Nanobody edits against an Alteromonadaceae nucleotidyltransferase family protein

The target is a nucleotidyltransferase family protein from Alteromonadaceae, or possibly one domain of it: MRDLTVQLLKDDPLRYAALQAVAALSLPDCWIGAGFIRNLIWDHTHRRSIPTPLNDVDVVYFDSDNVSAGAETVHTGRLNTIMPALNWEVRNQARMHDKHGRPPFSSTPDAISHWIEIETTVAARLQNGSIEIFSAYGLSHNYNNTITRNPLAAQATFDSRVKNKSWLAEWPELKVQRGQIQR

The starting nanobody, numbered sequentially like the target, is: DVQLVESGGGLVQAGGSLRVSCAASGRTSRILVMGWFRQAPGKEREFVAAIALFLGKTYYADSVKGRFTISRDSAKNTVYLQMNSLKPEDTAVYYCAASRVFDVDELPRPSFYQYWGQGTQVTVSS

Here is the predicted structure of the unmutated complex.
Amino acid sequence: MRDLTVQLLKDDPLRYAALQAVAALSLPDCWIGAGFIRNLIWDHTHRRSIPTPLNDVDVVYFDSDNVSAGAETVHTGRLNTIMPALNWEVRNQARMHDKHGRPPFSSTPDAISHWIEIETTVAARLQNGSIEIFSAYGLSHNYNNTITRNPLAAQATFDSRVKNKSWLAEWPELKVQRGQIQR
Amino acid sequence: DVQLVESGGGLVQAGGSLRVSCAASGRTSRILVMGWFRQAPGKEREFVAAIALFLGKTYYADSVKGRFTISRDSAKNTVYLQMNSLKPEDTAVYYCAASRVFDVDELPRPSFYQYWGQGTQVTVSS
Repeated sequence: MRDLTVQLLKDDPLRYAALQAVAALSLPDCWIGAGFIRNLIWDHTHRRSIPTPLNDVDVVYFDSDNVSAGAETVHTGRLNTIMPALNWEVRNQARMHDKHGRPPFSSTPDAISHWIEIETTVAARLQNGSIEIFSAYGLSHNYNNTITRNPLAAQATFDSRVKNKSWLAEWPELKVQRGQIQR
Repeated sequence: DVQLVESGGGLVQAGGSLRVSCAASGRTSRILVMGWFRQAPGKEREFVAAIALFLGKTYYADSVKGRFTISRDSAKNTVYLQMNSLKPEDTAVYYCAASRVFDVDELPRPSFYQYWGQGTQVTVSS
């Protein structure tokens, strides 16, 4: 499944260009995650001839030496210069812990592992000419058309996201999992 | 760019204990998982244990669960394998491995790992 996901990214010109643009920034511990990967896989499992739109592009990095909001704005500006067609969302994961009253994250993969759905805890980066994948819970969940609460996430937050997102309409074979998965 | 060096192998009697360690050096900031594989003579390399460095979660082959413990010292970039209740079938060369990628479904696959140590011999006598 990892090799297939790499191939899907290579065969998607818009997503591959986004990986190249982000790689050019040389941000520390930097990944593109969430819907960038999750939606790509669901488009594939639903055999879509026209891909769903790439709405937000979630760029996440970890820089404990510069945690200012101004730094995120500068990086967003650089991406807008390189590739203005995308809606870039750039967030330093070294500053995200304060919003939730939890211990500090130790890395970008640590932060990604806390996202609300296990199918959302996925990311990619372009490194040394190769696409590298992160999947906290394994890509089999993504390819099995599930929406599963991350055990680290609150039930109410998960329920609200599933209710407010158009996922089941956009990908009708998706199934919301109500059971717990083992961490 | 990343170098892994194992130490702590040796000869031990059945039922005994041994700890092996793996020190990582070089460009280690991109490593997401470290683990242990072992290879007995005439056999393929098999997965023993792994630790996800970004979360501290540990993973074990069924054959070693409850006997072996993987741990890390992040200050020293060092991973340990504590092996208890050792059996003659645990005799092997133990290899440290590291990967820049993470997928929990692929942890048992040697091809998932980009960096390997030289190996350390563990011999369990009856």

All structures and binding effects here come from computation rather than measurement.

Changing the binder's phenylalanine 54 to methionine is worth a look, because it is predicted to impair binding severely. In CDR2, Phe54 rests against the target's Pro109, Asp110 and Phe134. The mutant cannot be placed on the target with confidence, so its contacts are unknown. A flexible chain is probably a poor substitute for a flat ring between proline and phenylalanine.

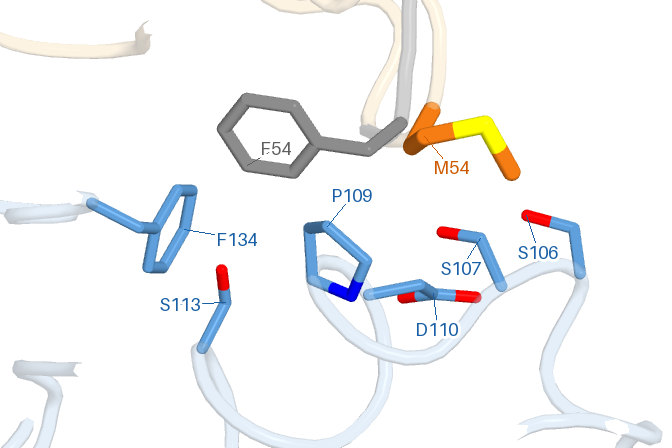
Phenylalanine 54 (gray) to methionine (orange), overlaid on the earlier pose, with target residues including Pro109, Asp110 and Phe134 in blue. These views use one predicted model apiece and draw its polar contacts as dashes; the description keeps to bonds found in a majority of the models.

The predicted effect of leucine 32 to phenylalanine on binding is strongly negative. The binder's Leu32, in CDR1, lies against the target's Trp31. Two aromatic rings can pair well, but this mutant yields no reliable complex, which suggests that the larger side chain does not fit.

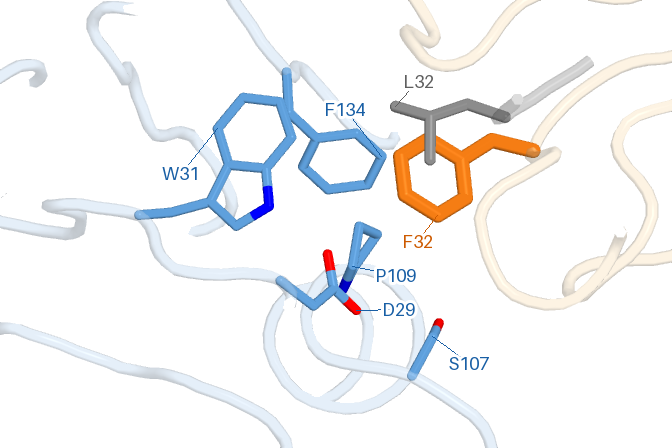
Leucine 32 to phenylalanine, near the target's Trp31, Pro109 and Phe134.

Change leucine 32 to valine and the nanobody ends up a much weaker predicted binder, again without a dependable placement. Valine is shorter and may not reach the target's Trp31. With both a larger and a smaller hydrophobic residue faring badly, the site appears to select for leucine's shape.

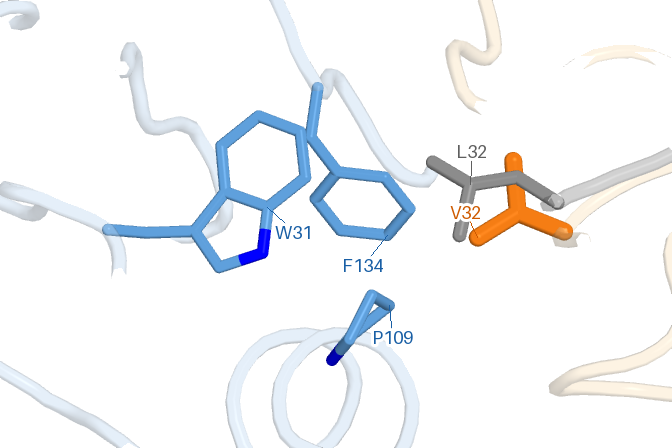
Leucine 32 to valine, with the target's Trp31, Pro109 and Phe134.

Phenylalanine 102 to leucine deserves a look, because it sharply impairs modelled binding. The binder's Phe102, in CDR3, forms backbone-to-backbone hydrogen bonds with Ile133 and Ser135 on a target strand and lies along Phe134, Ser135 and Ala136. How the mutant sits is uncertain. The ring may be what holds the two backbones in register.

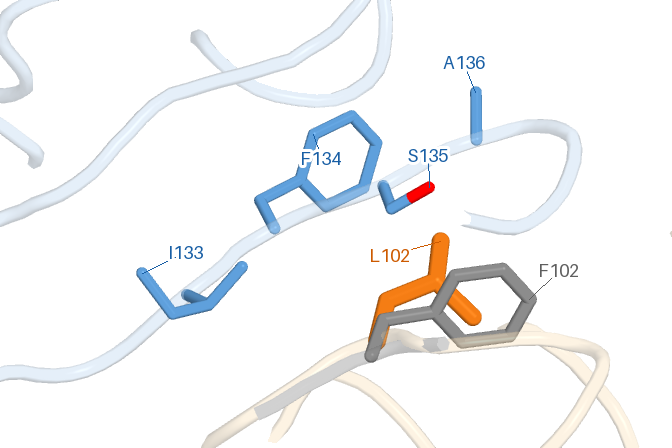
Phenylalanine 102 to leucine, overlaid on the earlier pose beside target residues Ile133 to Ala136.

The computed effect of valine 101 to leucine is strongly negative. The binder's Val101 touches the target's Glu132, just ahead of the paired backbones, and the mutant gives no trustworthy arrangement. A longer side chain may crowd the loop's approach to the strand.

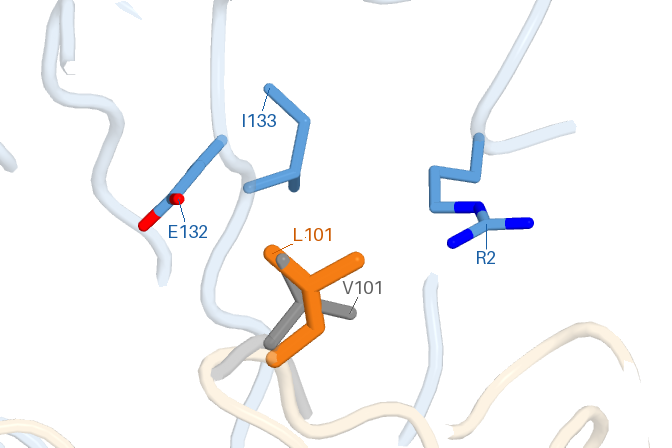
Valine 101 to leucine, with the target's Arg2, Glu132 and Ile133.

Change valine 104 to histidine and the nanobody is expected to bind much like the working design. In CDR3, His104 keeps valine's contact with the target's Tyr137, reaches Arg183 and adds a backbone hydrogen bond with Ser135. The binder's Asp105 gains contact with the target's Gly138, while its Lys57 stops resting against Arg183. The gains and losses may cancel, and the edit is not kept.

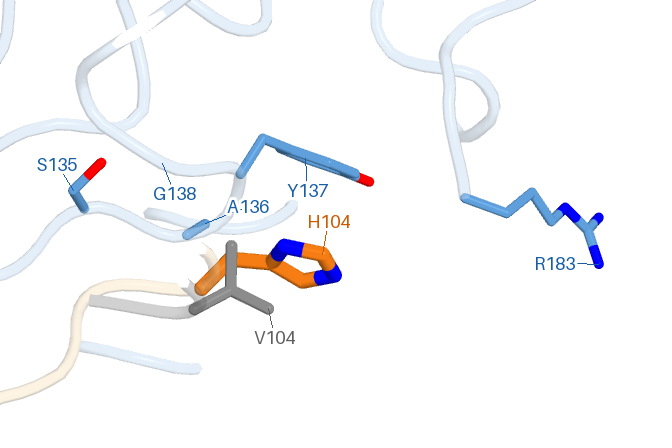
Valine 104 to histidine, near the target's Ser135, Tyr137 and Arg183.

Phenylalanine 102 to aspartate is worth noting, because it greatly weakens predicted binding. No convincing complex emerges. The edit removes the ring that covers the target's Phe134 and Ala136, and burying a charge in its place would probably be costly.

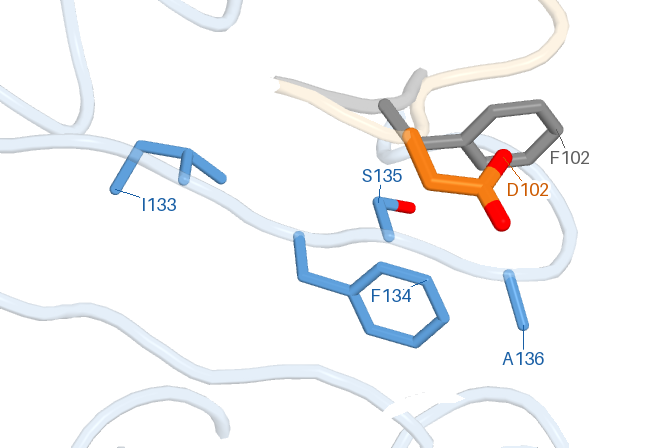
Phenylalanine 102 to aspartate, overlaid on the earlier pose beside target residues Ile133 to Ala136.

The effect of aspartate 103 to serine on modelled binding is strongly negative. The binder's Asp103, in CDR3, touches the target's Ser135, and the mutant's position is unresolved. That modest contact does not explain so large a loss.

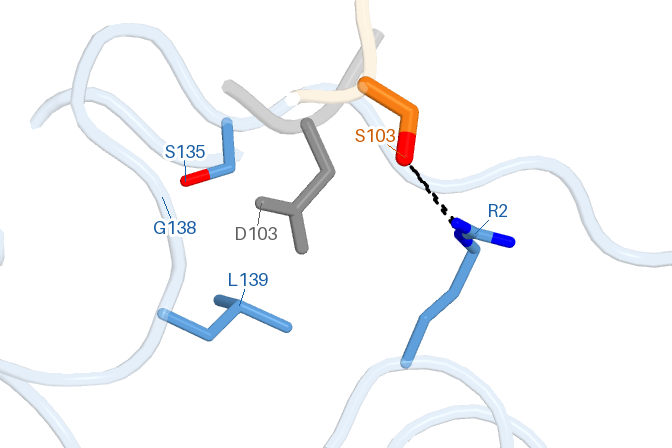
Aspartate 103 to serine, with the target's Arg2, Ser135, Gly138 and Leu139.

Change valine 104 to alanine and the nanobody ends up a stronger predicted binder. Ala104 still touches the target's Tyr137 and adds a backbone hydrogen bond with Ser135. The binder's Asp105 now meets the target's Gly138 and bonds to the backbone of Leu139, although the binder's Arg100 loses its backbone hydrogen bond to the target's Arg125. Histidine makes the Ser135 bond too, so that bond alone is unlikely to explain the gain. A small side chain may let the loop settle more closely. The edit enters the working design.

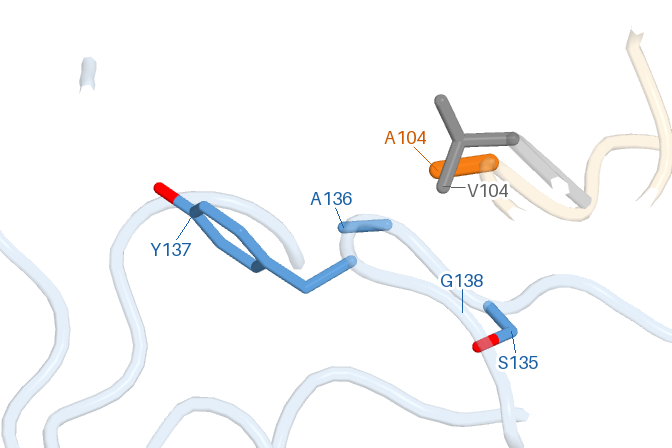
Valine 104 to alanine, beside target residues Ser135 to Gly138.

Valine 101 to serine is worth a look, because it improves predicted binding. Where valine leans on the target's Glu132, serine forms a hydrogen bond to the backbone of Ile133. The backbones of the binder's Arg30 and Arg100 gain hydrogen bonds to the target's Arg125, while the binder's Glu106 loses its contact and salt bridge with the target's Arg2. A small hydroxyl-bearing side chain seems well suited to the polar edge of the strand. Ser101 joins Ala104 in the working design.

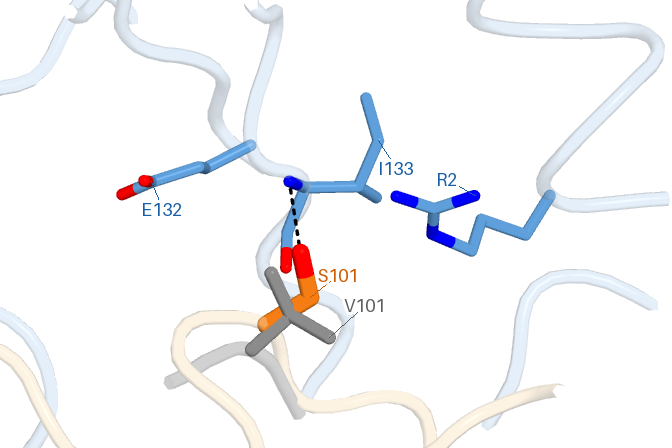
Valine 101 to serine, with the target's Arg2, Glu132 and Ile133.

The predicted effect of serine 101 to alanine is strongly negative. Without the hydroxyl, the residue loses its hydrogen bond and only grazes the target's Ile133. The binder also seems to shift: its Arg30 gives up the bond to the target's Arg125 and its packing against Gln127, while its Leu32 gains contact with the target's Pro109, and its Phe54 with Asp110 and Ser113. This suggests that serine's advantage lies in hydrogen bonding more than in small size. Ser101 stays.

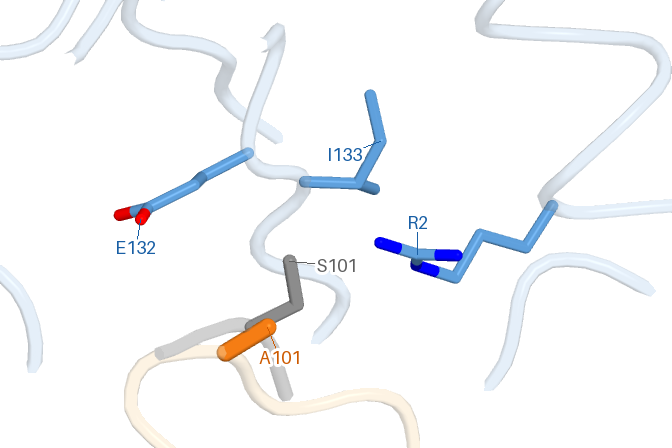
Serine 101 to alanine, with the target's Arg2, Glu132 and Ile133.

Change serine 99 to aspartate and the nanobody is predicted to bind more strongly. Ser99, in CDR3, has no lasting contact with the target, whereas Asp99 forms a salt bridge with the target's Arg2. The binder's Ser101 and the backbone of its Phe112 also gain hydrogen bonds to that arginine. Giving Arg2 an acidic partner again apparently outweighs the loss of the salt bridge between the binder's Arg100 and the target's Glu132. The edit is carried forward.

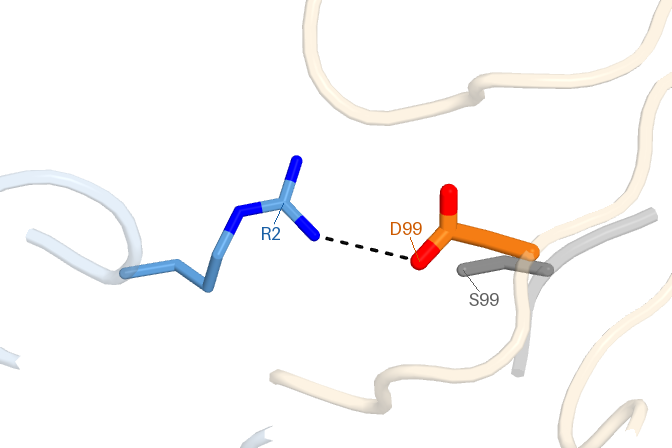
Serine 99 to aspartate, with the target's Arg2.

Arginine 30 to serine deserves a look, because it hardly moves computed binding. The binder's Arg30, in CDR1, lies against the target's Arg125 and Gln127 and hydrogen bonds to Gln127, but it also brings two positive charges close together. Serine keeps only the backbone bond to Arg125, and the binder's Ser101 loses its bond to the target's Arg2. Relief from repulsion may offset the lost contacts. The working design keeps Arg30.

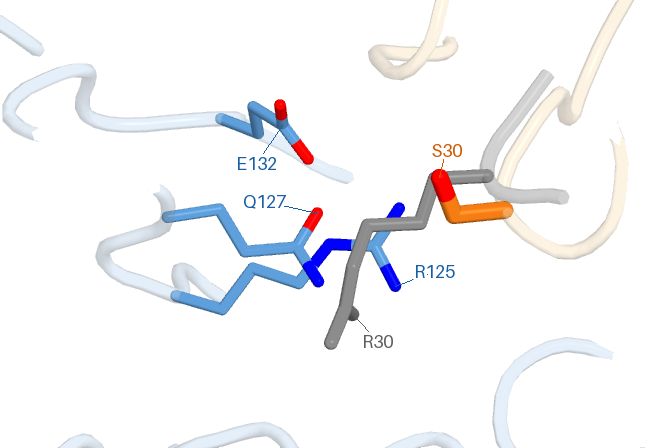
Arginine 30 to serine, with the target's Arg125, Gln127 and Glu132.

The effect of leucine 107 to asparagine on predicted binding is negative. Neither residue makes persistent contact with the target from this CDR3 position. Even so, the binder's Lys57 lets go of the target's Arg183, and its Ser101 no longer bonds to Arg2. The cause is presumably indirect, with leucine perhaps supporting the loop's shape. Leu107 stays.

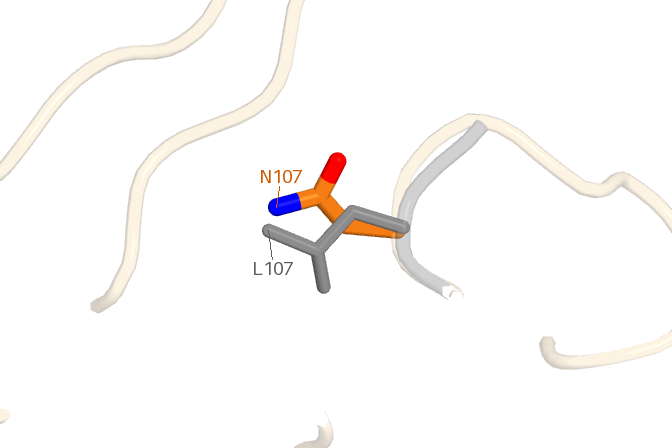
Leucine 107 to asparagine, with no target residue near enough to be drawn.

Change phenylalanine 54 to glutamate and the nanobody ends up a weaker predicted binder. Glu54 still touches the target's Pro109 and gains a hydrogen bond to Ser107, but it loses the Phe134 contact and a backbone bond to Ser106 present in the working design. It also sits near the target's negatively charged Asp29. The binder's Leu32 and Leu55 pick up contact with Phe134, and its Ser101 with Arg2, yet this apparently does not make up for the missing ring and the repulsion. The edit is dropped.

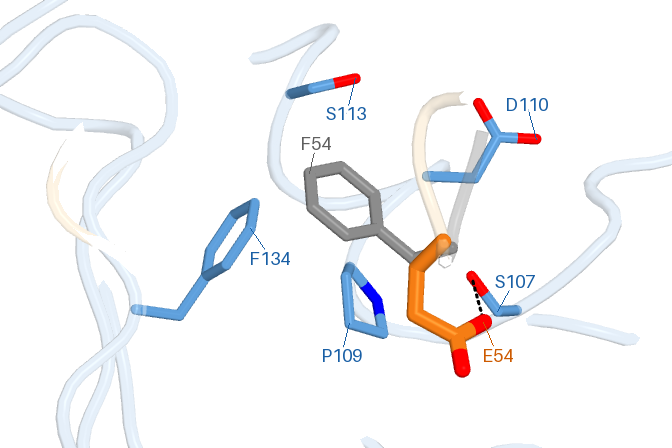
Phenylalanine 54 to glutamate, near the target's Ser107, Pro109 and Phe134.

The best design overall combines serine 99 to aspartate, valine 101 to serine and valine 104 to alanine. It is predicted to bind far better than the starting nanobody, with a confidently modelled interface. Its sequence is: DVQLVESGGGLVQAGGSLRVSCAASGRTSRILVMGWFRQAPGKEREFVAAIALFLGKTYYADSVKGRFTISRDSAKNTVYLQMNSLKPEDTAVYYCAADRSFDADELPRPSFYQYWGQGTQVTVSS

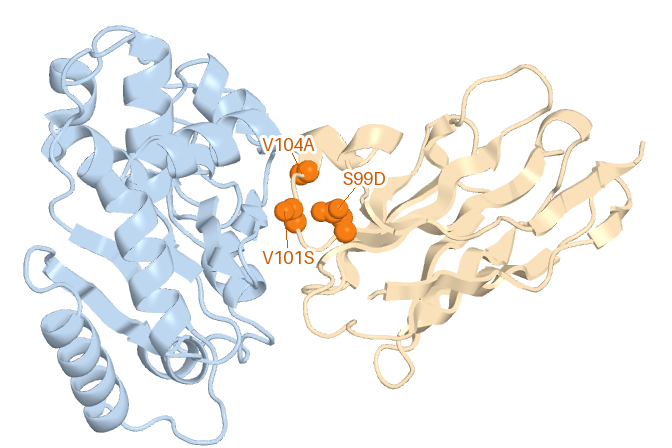
The whole final complex, with the target in pale blue, the binder in pale orange and the side chains that differ from the start as orange spheres.

The predictions favor a binder whose CDR3 pairs with the target's strand at Ile133 and Ser135. On the binder, that means an aromatic Phe102 over the target's Phe134 and Ala136, a small hydrogen bond donor such as serine at 101, and a compact alanine at 104. An acidic residue at 99 suits the target's Arg2, while the binder's Asp103 and Asp105 supply hydrogen bonds around the target's Leu139 and Ser140 in the final model. Outside CDR3, the predictions favor leucine at 32 against the target's Trp31 and phenylalanine at 54 against Pro109 and Phe134, whereas position 30 accepts either arginine or serine. They disfavor replacing Phe54 or Phe102 with aliphatic or acidic side chains, resizing Leu32, putting a nonpolar residue at 101, trading Asp103 for serine, and making Leu107 polar, even though it lies outside the contact surface.